Side-chain changes in a nanobody designed against a NIPSNAP protein

The starting design was a nanobody modeled against a strand and neighboring loops of a NIPSNAP domain-containing protein from Bacillales. All structures and binding effects here were computed, and none was tested by experiment.

Target sequence: MVYRVRTYEIIPDVLPQFNHFFHEYLLPNQIRFGAVLIGRWVNMGRTKITAIWKYESMDHLKQIEKSIKETSLHQIAQSYRKTIEPLFISTHEEYWNMTGSYNGEGDVK

Starting nanobody, numbered sequentially along the chain: QVQLQESGGGLVQAGGSLRLSCAASGSISDDANVTWYRQAPGKQREWVATMFGGGKLRYASSVEGRFTLSRDNAKNTVYLQMNSLKPEDTAVYYCNLYQDGRKYWGQGTQVTVSS

In silico complex, binder last:
């Protein structure tokens, strides 16, 4: 299991637009091909969004991304994104392993 | 590796002007985002303005109409022109470059606005 931790630095005003884009255009494709959203959070100052995704492996992640690019939803999402950009100032991502087994299904929510 | 250096800070009376510079040690990509943040003592760092790739400009509402971003590609430098300065603008101003998936920070320049 590998976890992708991605943080966006955002302009505070874009949060509703970014959330809409995520929920309607990005999330459905990810879960369709087998990614699991652990959670997605905004900090108290509404300047950062952090999302954590679970994949079976780095190869699984790469295969999901390839599959998404071939969908019509991806094409629609790219066109829609242009109408609401820019959404973020910067992004950063890291790939992490869980340090052990914990209560429940990855200690999310 | 890109290094950033802010300059142009100082002491200025309310209503005055300063121009901050953010000089990069290498080329700033056309796709890059260049952002100014500021931090007053005891407060969290605050977004001030961003020049996005493709040239779109965004400003915090507290500075819009008073601050202006510009860029000199020949000098690999982004400027923040600060007019009609207020005591509330007193802070350390930081330049940030987001380019090629990486973030680069300057060390900051102090701006002090006296009444």
């Amino acid at each position: 299991m590998v976890y992708r931790v991605r943080t966006y630095e955002i302009i505070p005003d874009v949060l509703p637009q970014f959330n809409h884009f995520f929920h309607e255009y990005l999330l459905p494709n990810q879960i369709r091909f087998g990614a699991v959203l652990i959670g997605r959070w905004v900090n108290m100052g509404r300047t950062k969004i952090t999302a954590i995704w679970k994949y079976e492996s780095m190869d699984h992640l790469k295969q999901i991304e390839k599959s998404i690019k071939e969908t019509s939803l991806h094409q629609i999402a790219q066109s829609y994104r242009k109408t609401i950009e820019p959404l973020f100032i910067s992004t950063h991502e890291e790939y992490w392993n869980m340090t052990g087994s914990y209560n429940g299904e990855g200690d999310v929510k | 590796q890109v290094q950033l250096q802010e300059s142009g800070g100082g002491l200025v009376q309310a209503g005055g002007s300063l121009r901050l510079s953010c000089a990069a040690s290498g080329s700033i990509s056309d796709d890059a985002n260049v952002t100014w943040y500021r931090q007053a003592p005891g407060k969290q760092r605050e977004w001030v303005a961003t020049m996005f790739g493709g040239g779109k400009l965004r400003y915090a509402s507290s500075v819009e109409g008073r601050f202006t971003l510009s860029r000199d590609n020949a000098k690999n430098t982004v400027y923040l022109q600060m007019n009609s300065l207020k005591p509330e603008d007193t802070a350390v101003y930081y330049c940030n470059l987001y380019q090629d998936g990486r973030k680069y920070w300057g060390q900051g320049t102090q701006v002090t606005v006296s009444s």

The nanobody's T35, W47 and F52 gathered around target I89, while N33 hydrogen-bonded to its backbone. W47, F52 and R58 lay against target I11, and F52 also met target P86. On either side, K56 hydrogen-bonded to the backbone of target E85, and Y98 and K103 rested on target S90. Each mutant was made from, and compared with, the best nanobody so far, called the incumbent.

The first mutant combined F to V at position 52 with Y to S at position 98, replacing rings that touched target I11, P86, I89 and S90. Predicted affinity was far lower. No reliable pose emerged, perhaps because the small replacements left too much surface uncovered.

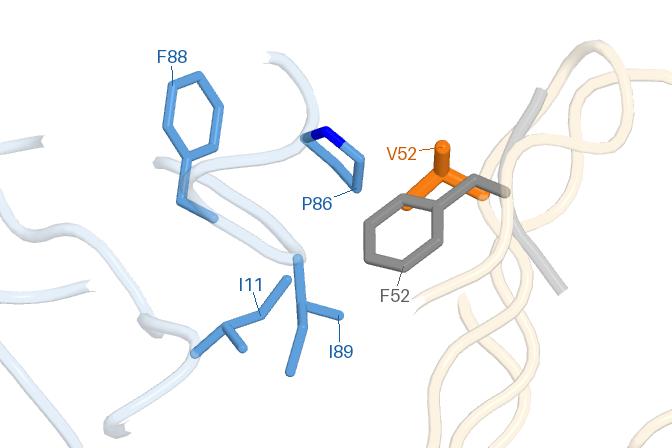
F to V at position 52, with the old side chain gray, the new one orange, and target I11, P86, F88 and I89 blue. Throughout, dashed lines are the polar contacts of just the one model drawn; the discussion ignores those that don't recur across predictions.

N to F at position 33 came with K to Y at position 103. The asparagine had bonded to the backbone of target I89, and the lysine had touched target S90. This mutant scored far below the incumbent and could not be placed with confidence. Phenylalanine's side chain cannot make that hydrogen bond, though either mutation could have been responsible.

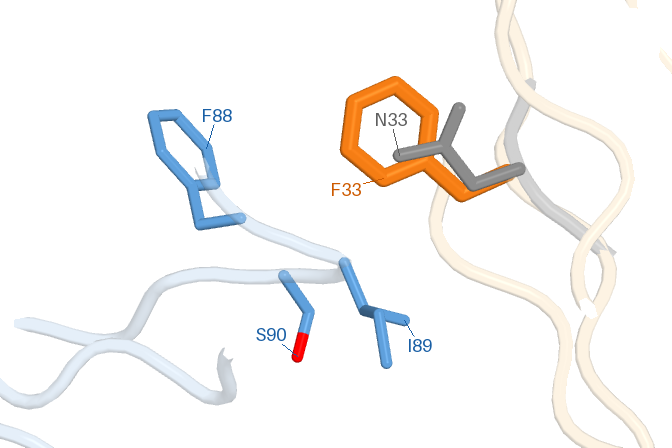
N to F at position 33, laid onto the earlier pose beside target F88, I89 and S90.

R to M at position 58 changed a residue lying against target I11. The mutation was predicted to diminish binding. Its pose was uncertain, but the loss suggested that arginine offered more than a long, greasy stem.

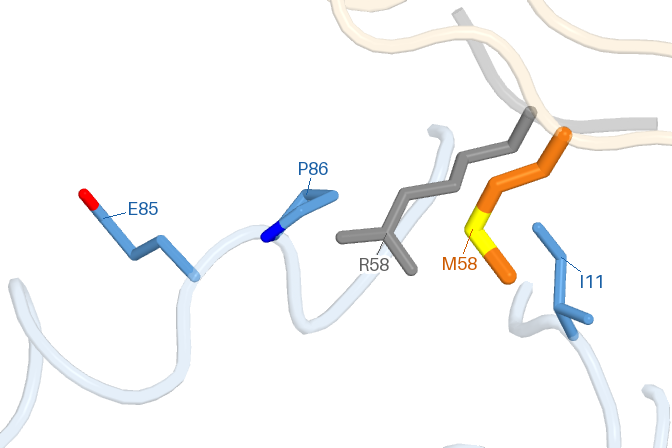
R to M at position 58, near target I11, E85 and P86.

Next came K to W at position 56 and R to D at position 102. K56 had bonded to the backbone of target E85, whereas R102 had no lasting contact. Predicted affinity was higher, and this mutant became the incumbent. W56 lay across target I84, E85 and P86, and R58 gained a salt bridge to target E85. The broad ring probably suited this loop, although D102, still without a steady contact, may have contributed through its charge.

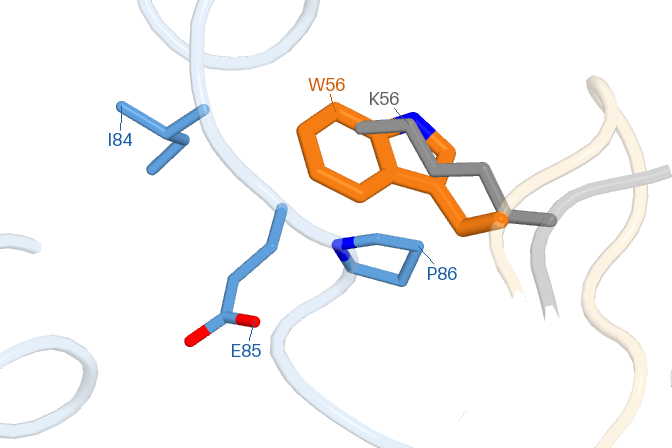
K to W at position 56, beside target I84, E85 and P86.

W to R at position 56 then replaced the ring covering those loop residues. It was expected to hurt binding. Arginine touched only target P86, suggesting that a flexible chain covered the loop less well than a flat ring.

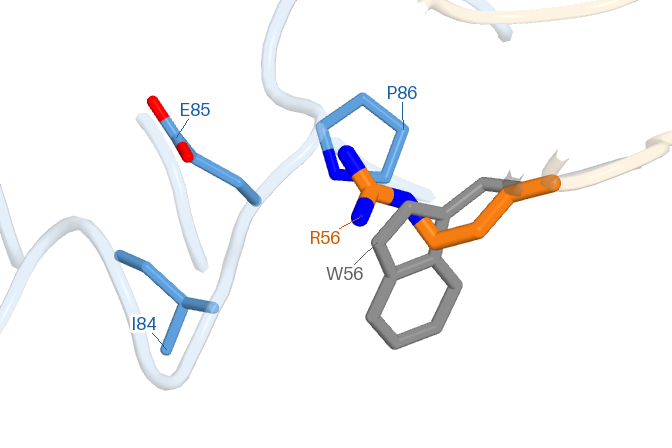
W to R at position 56, beside target I84, E85 and P86.

W to H at position 56 and R to D at position 58 altered both that ring and the arginine contacting target I11 and E85. Predicted affinity was much lower, with no dependable pose. Aspartate may have repelled target E85, but the smaller ring's share could not be separated out.

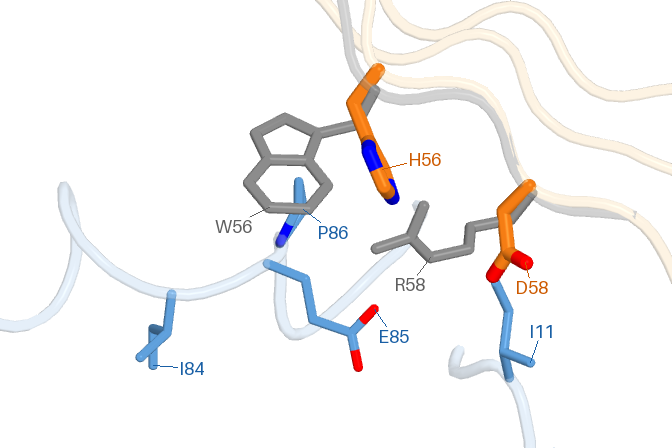
W to H at position 56 and R to D at position 58, laid onto the earlier pose near target I11, I84, E85 and P86.

Y to H at position 98 exchanged the ring resting on target S90. The mutant scored far below the incumbent, and its placement was unresolved. Histidine, though aromatic, may have been too small or too polar here.

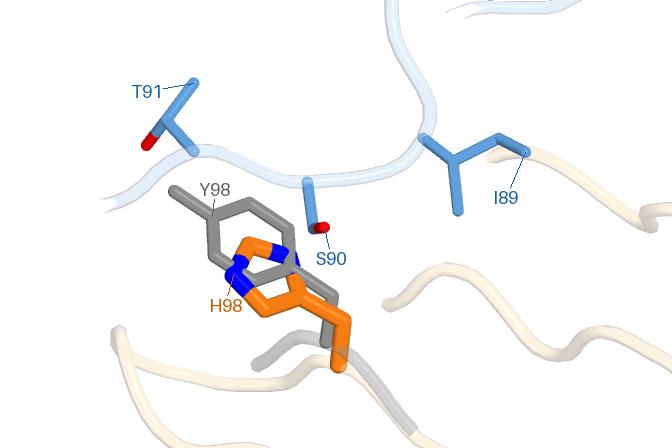
Y to H at position 98, near target I89, S90 and T91.

T to F at position 35 enlarged a residue that only grazed target I89. The mutation was predicted to diminish binding sharply, and no convincing pose was found. A light contact need not mean spare room, and the ring probably crowded its surroundings.

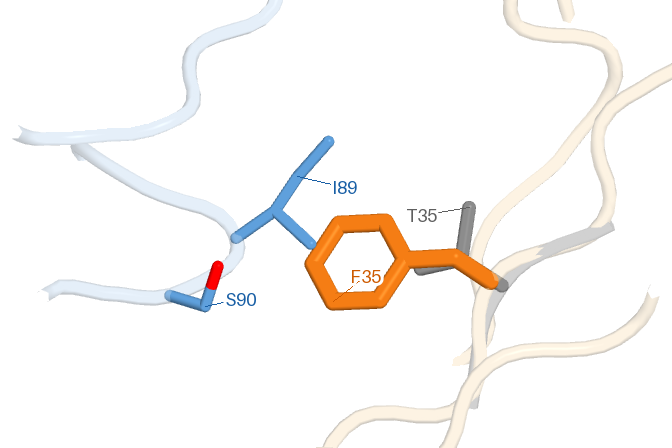
T to F at position 35, laid onto the earlier pose beside target I89 and S90.

Another mutant paired W to I at position 56 with Y to F at position 98, where the old rings met target I84 through P86 and S90, respectively. Predicted affinity was lower. F98 still touched target S90, but I56 reached only target P86, and R58 lost its salt bridge to target E85. Reduced loop coverage was a plausible cause, though the missing tyrosine hydroxyl could also have mattered.

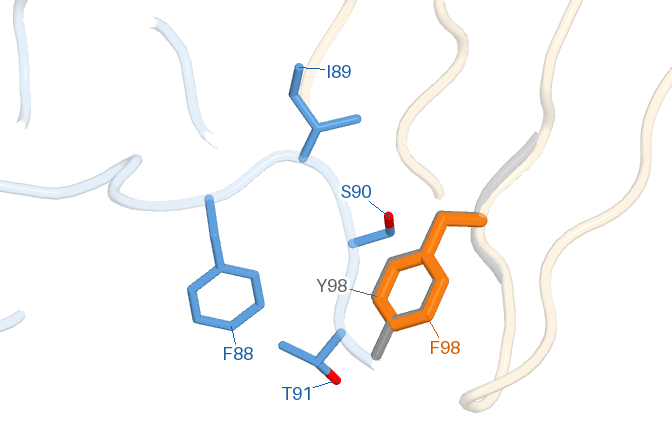
Y to F at position 98, near target F88, I89, S90 and T91.

N to G at position 33 was joined by F to H at position 52. N33 had bonded to the backbone of target I89, and F52 had nestled among target I11, P86 and I89. The pair was expected to hurt binding greatly, and the pose remained in doubt. Glycine has no side chain to offer the backbone, and histidine is more polar than phenylalanine against a hydrophobic patch, so either could have contributed.

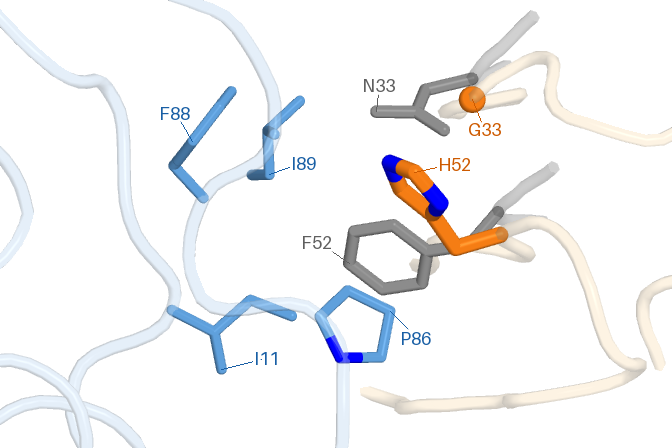
N to G at position 33 and F to H at position 52, near target I11, P86, F88 and I89.

K to N at position 103 shortened a side chain leaning on target S90. It was predicted to boost binding and was carried forward with W56 and D102. N103 hydrogen-bonded to the backbone of target T91, and Y98 gained its own hydrogen bond to that residue. The short amide apparently had a suitable reach for the strand's backbone.

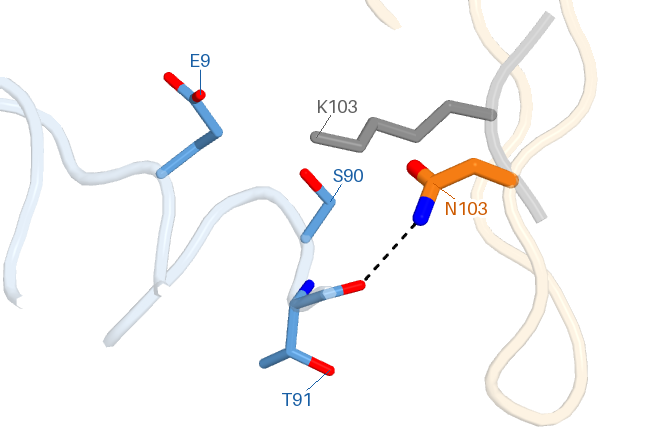
K to N at position 103, near target E9, S90 and T91.

R to S at position 58 replaced an arginine that lay on target I11 and by now formed salt bridges with both target D13 and E85. The mutant scored below the new incumbent. Serine merely brushed target I11 and engaged neither acid, so the loss of both reach and positive charge was the likely cost.

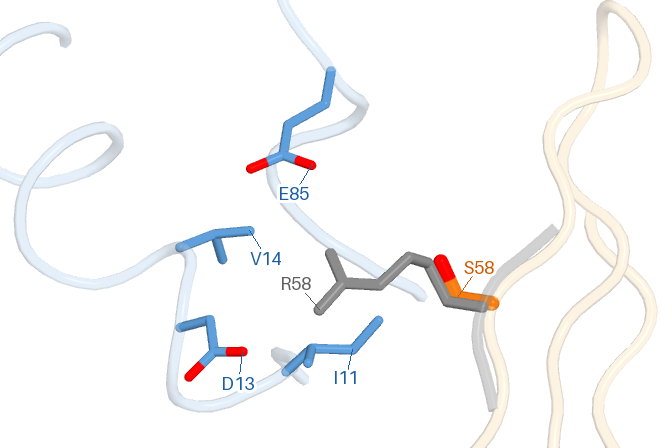
R to S at position 58, near target I11, D13, V14 and E85.

N to G at position 103 removed the amide side chain from the residue bonded to the backbone of target T91. Predicted affinity was lower. Glycine kept no lasting contact, and Y98 lost both its contact with target F88 and its hydrogen bond to target T91. The asparagine seemed to help hold the tyrosine in place as well as making a bond of its own.

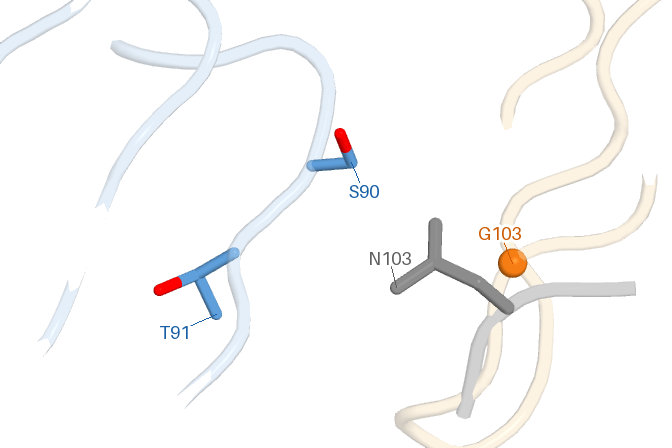
N to G at position 103, beside target S90 and T91.

F to M at position 52 and R to Y at position 58 changed two neighbors of target I11. The phenylalanine had also met target P86 and I89, and the arginine had paired with target D13 and E85. Together the mutations were predicted to diminish binding severely, and no trustworthy pose was obtained. Flexible methionine may have filled the ring's space poorly, and tyrosine cannot form salt bridges, but neither mutation was tried alone.

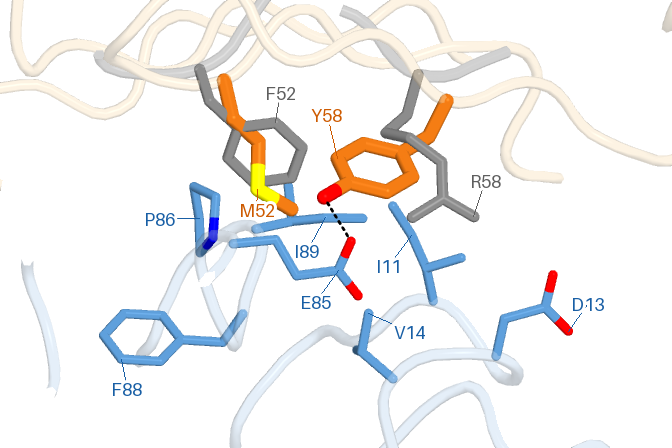
F to M at position 52 and R to Y at position 58, near target I11, D13, E85, P86 and I89.

N to Q at position 103 added one carbon to the residue bonded to the backbone of target T91. This was expected to hurt binding. Q103 instead lay against target S90 and hydrogen-bonded to it, while Y98 lost its bond to target T91. Since the amide group was the same, its reach was probably what mattered.

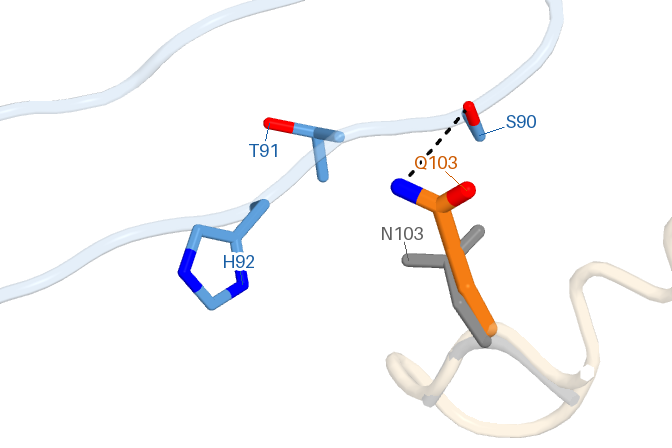
N to Q at position 103, beside target S90, T91 and H92.

W to Y at position 56 swapped the ring that now covered target E85 and P86. Predicted affinity was essentially unchanged, and the incumbent kept its tryptophan. Tyrosine covered the same two residues and added a hydrogen bond to target E85, suggesting that either large ring could serve on this loop.

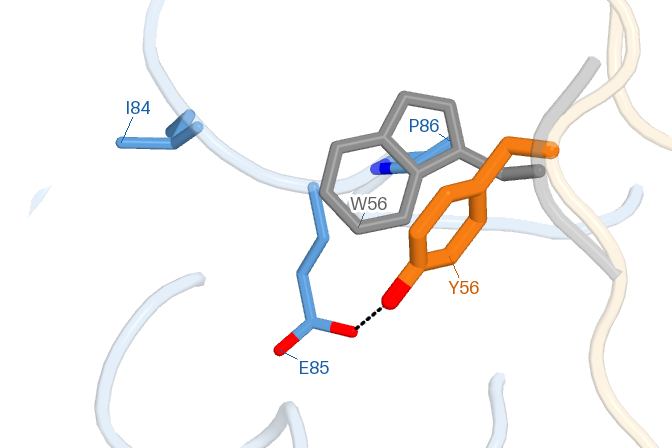
W to Y at position 56, beside target I84, E85 and P86.

W to D at position 56 was combined with Y to Q at position 98. W56 had rested on target E85 and P86, while Y98 had touched target F88, S90 and T91 and hydrogen-bonded to the last. The mutant scored far below the incumbent, with its placement uncertain. Two rings were gone and an acid had been introduced near target E85, any of which could have contributed.

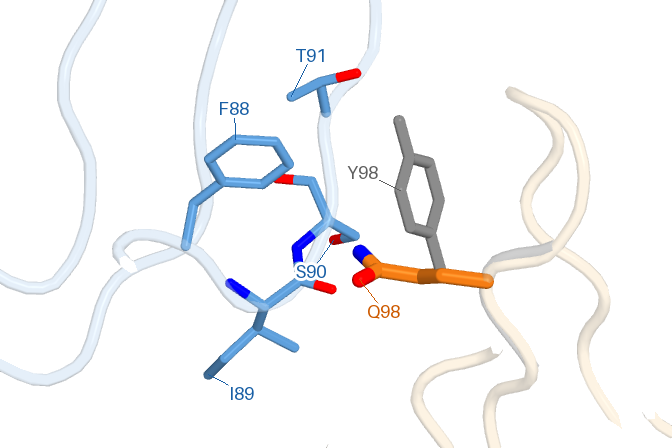
Y to Q at position 98, laid onto the earlier pose beside target F88, I89, S90 and T91.

Y to R at position 98 changed only the tyrosine spanning target F88, S90 and T91. Predicted affinity was far lower, and the mutant could not be positioned reliably. Arginine is long and can donate hydrogen bonds, but its charged, flexible chain was probably a poor substitute for the ring.

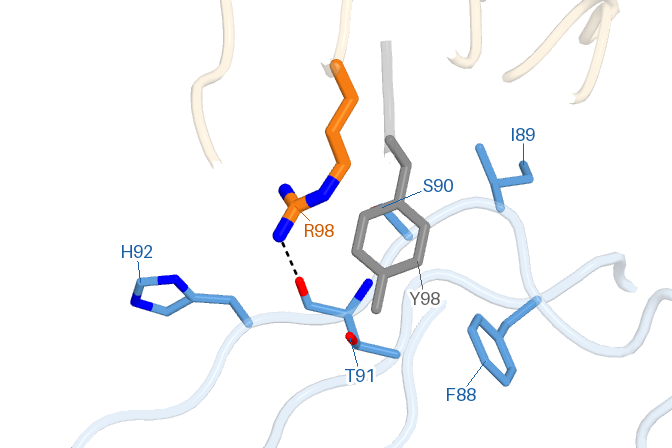
Y to R at position 98, near target F88, I89, S90, T91 and H92.

The best design carried K to W at position 56, R to D at position 102 and K to N at position 103. It scored far above the starting nanobody, and its interface was modeled with moderate confidence.

Final nanobody: QVQLQESGGGLVQAGGSLRLSCAASGSISDDANVTWYRQAPGKQREWVATMFGGGWLRYASSVEGRFTLSRDNAKNTVYLQMNSLKPEDTAVYYCNLYQDGDNYWGQGTQVTVSS

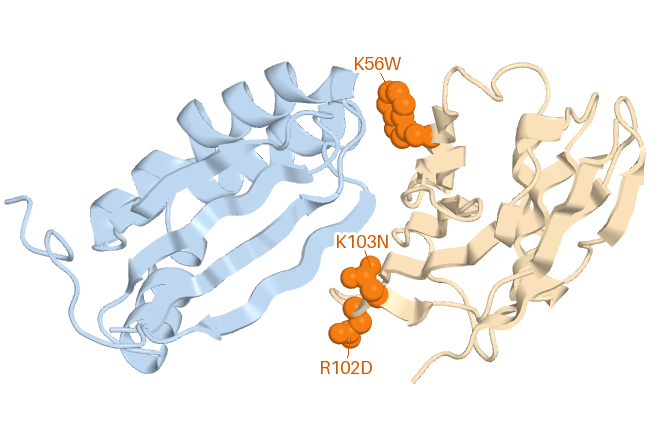
The whole final complex, with the target pale blue, the nanobody pale orange, and the side chains that differ from the start as orange spheres.

Against this target, the predictions favored an aromatic center, with the nanobody's W47 and F52 covering target I11 and I89, a compact T35 alongside, and N33 bonded to the backbone of target I89. At one edge they favored tryptophan or tyrosine at position 56 over target E85 and P86, and arginine at 58 to pair with target D13 and E85. At the other they favored tyrosine at 98 and asparagine at 103, both bonded to target T91. The support for N33 and F52 came only from double mutants, and the contribution of D102 was never isolated. W47 was never varied, nor was R45, which formed a salt bridge with target E9 in the final model. The predictions argued against a bulky ring at 35, against trading the rings at 52, 56 or 98 for histidine or nonaromatic side chains, against giving up the positive charge at 58, and against lengthening or removing the amide at 103.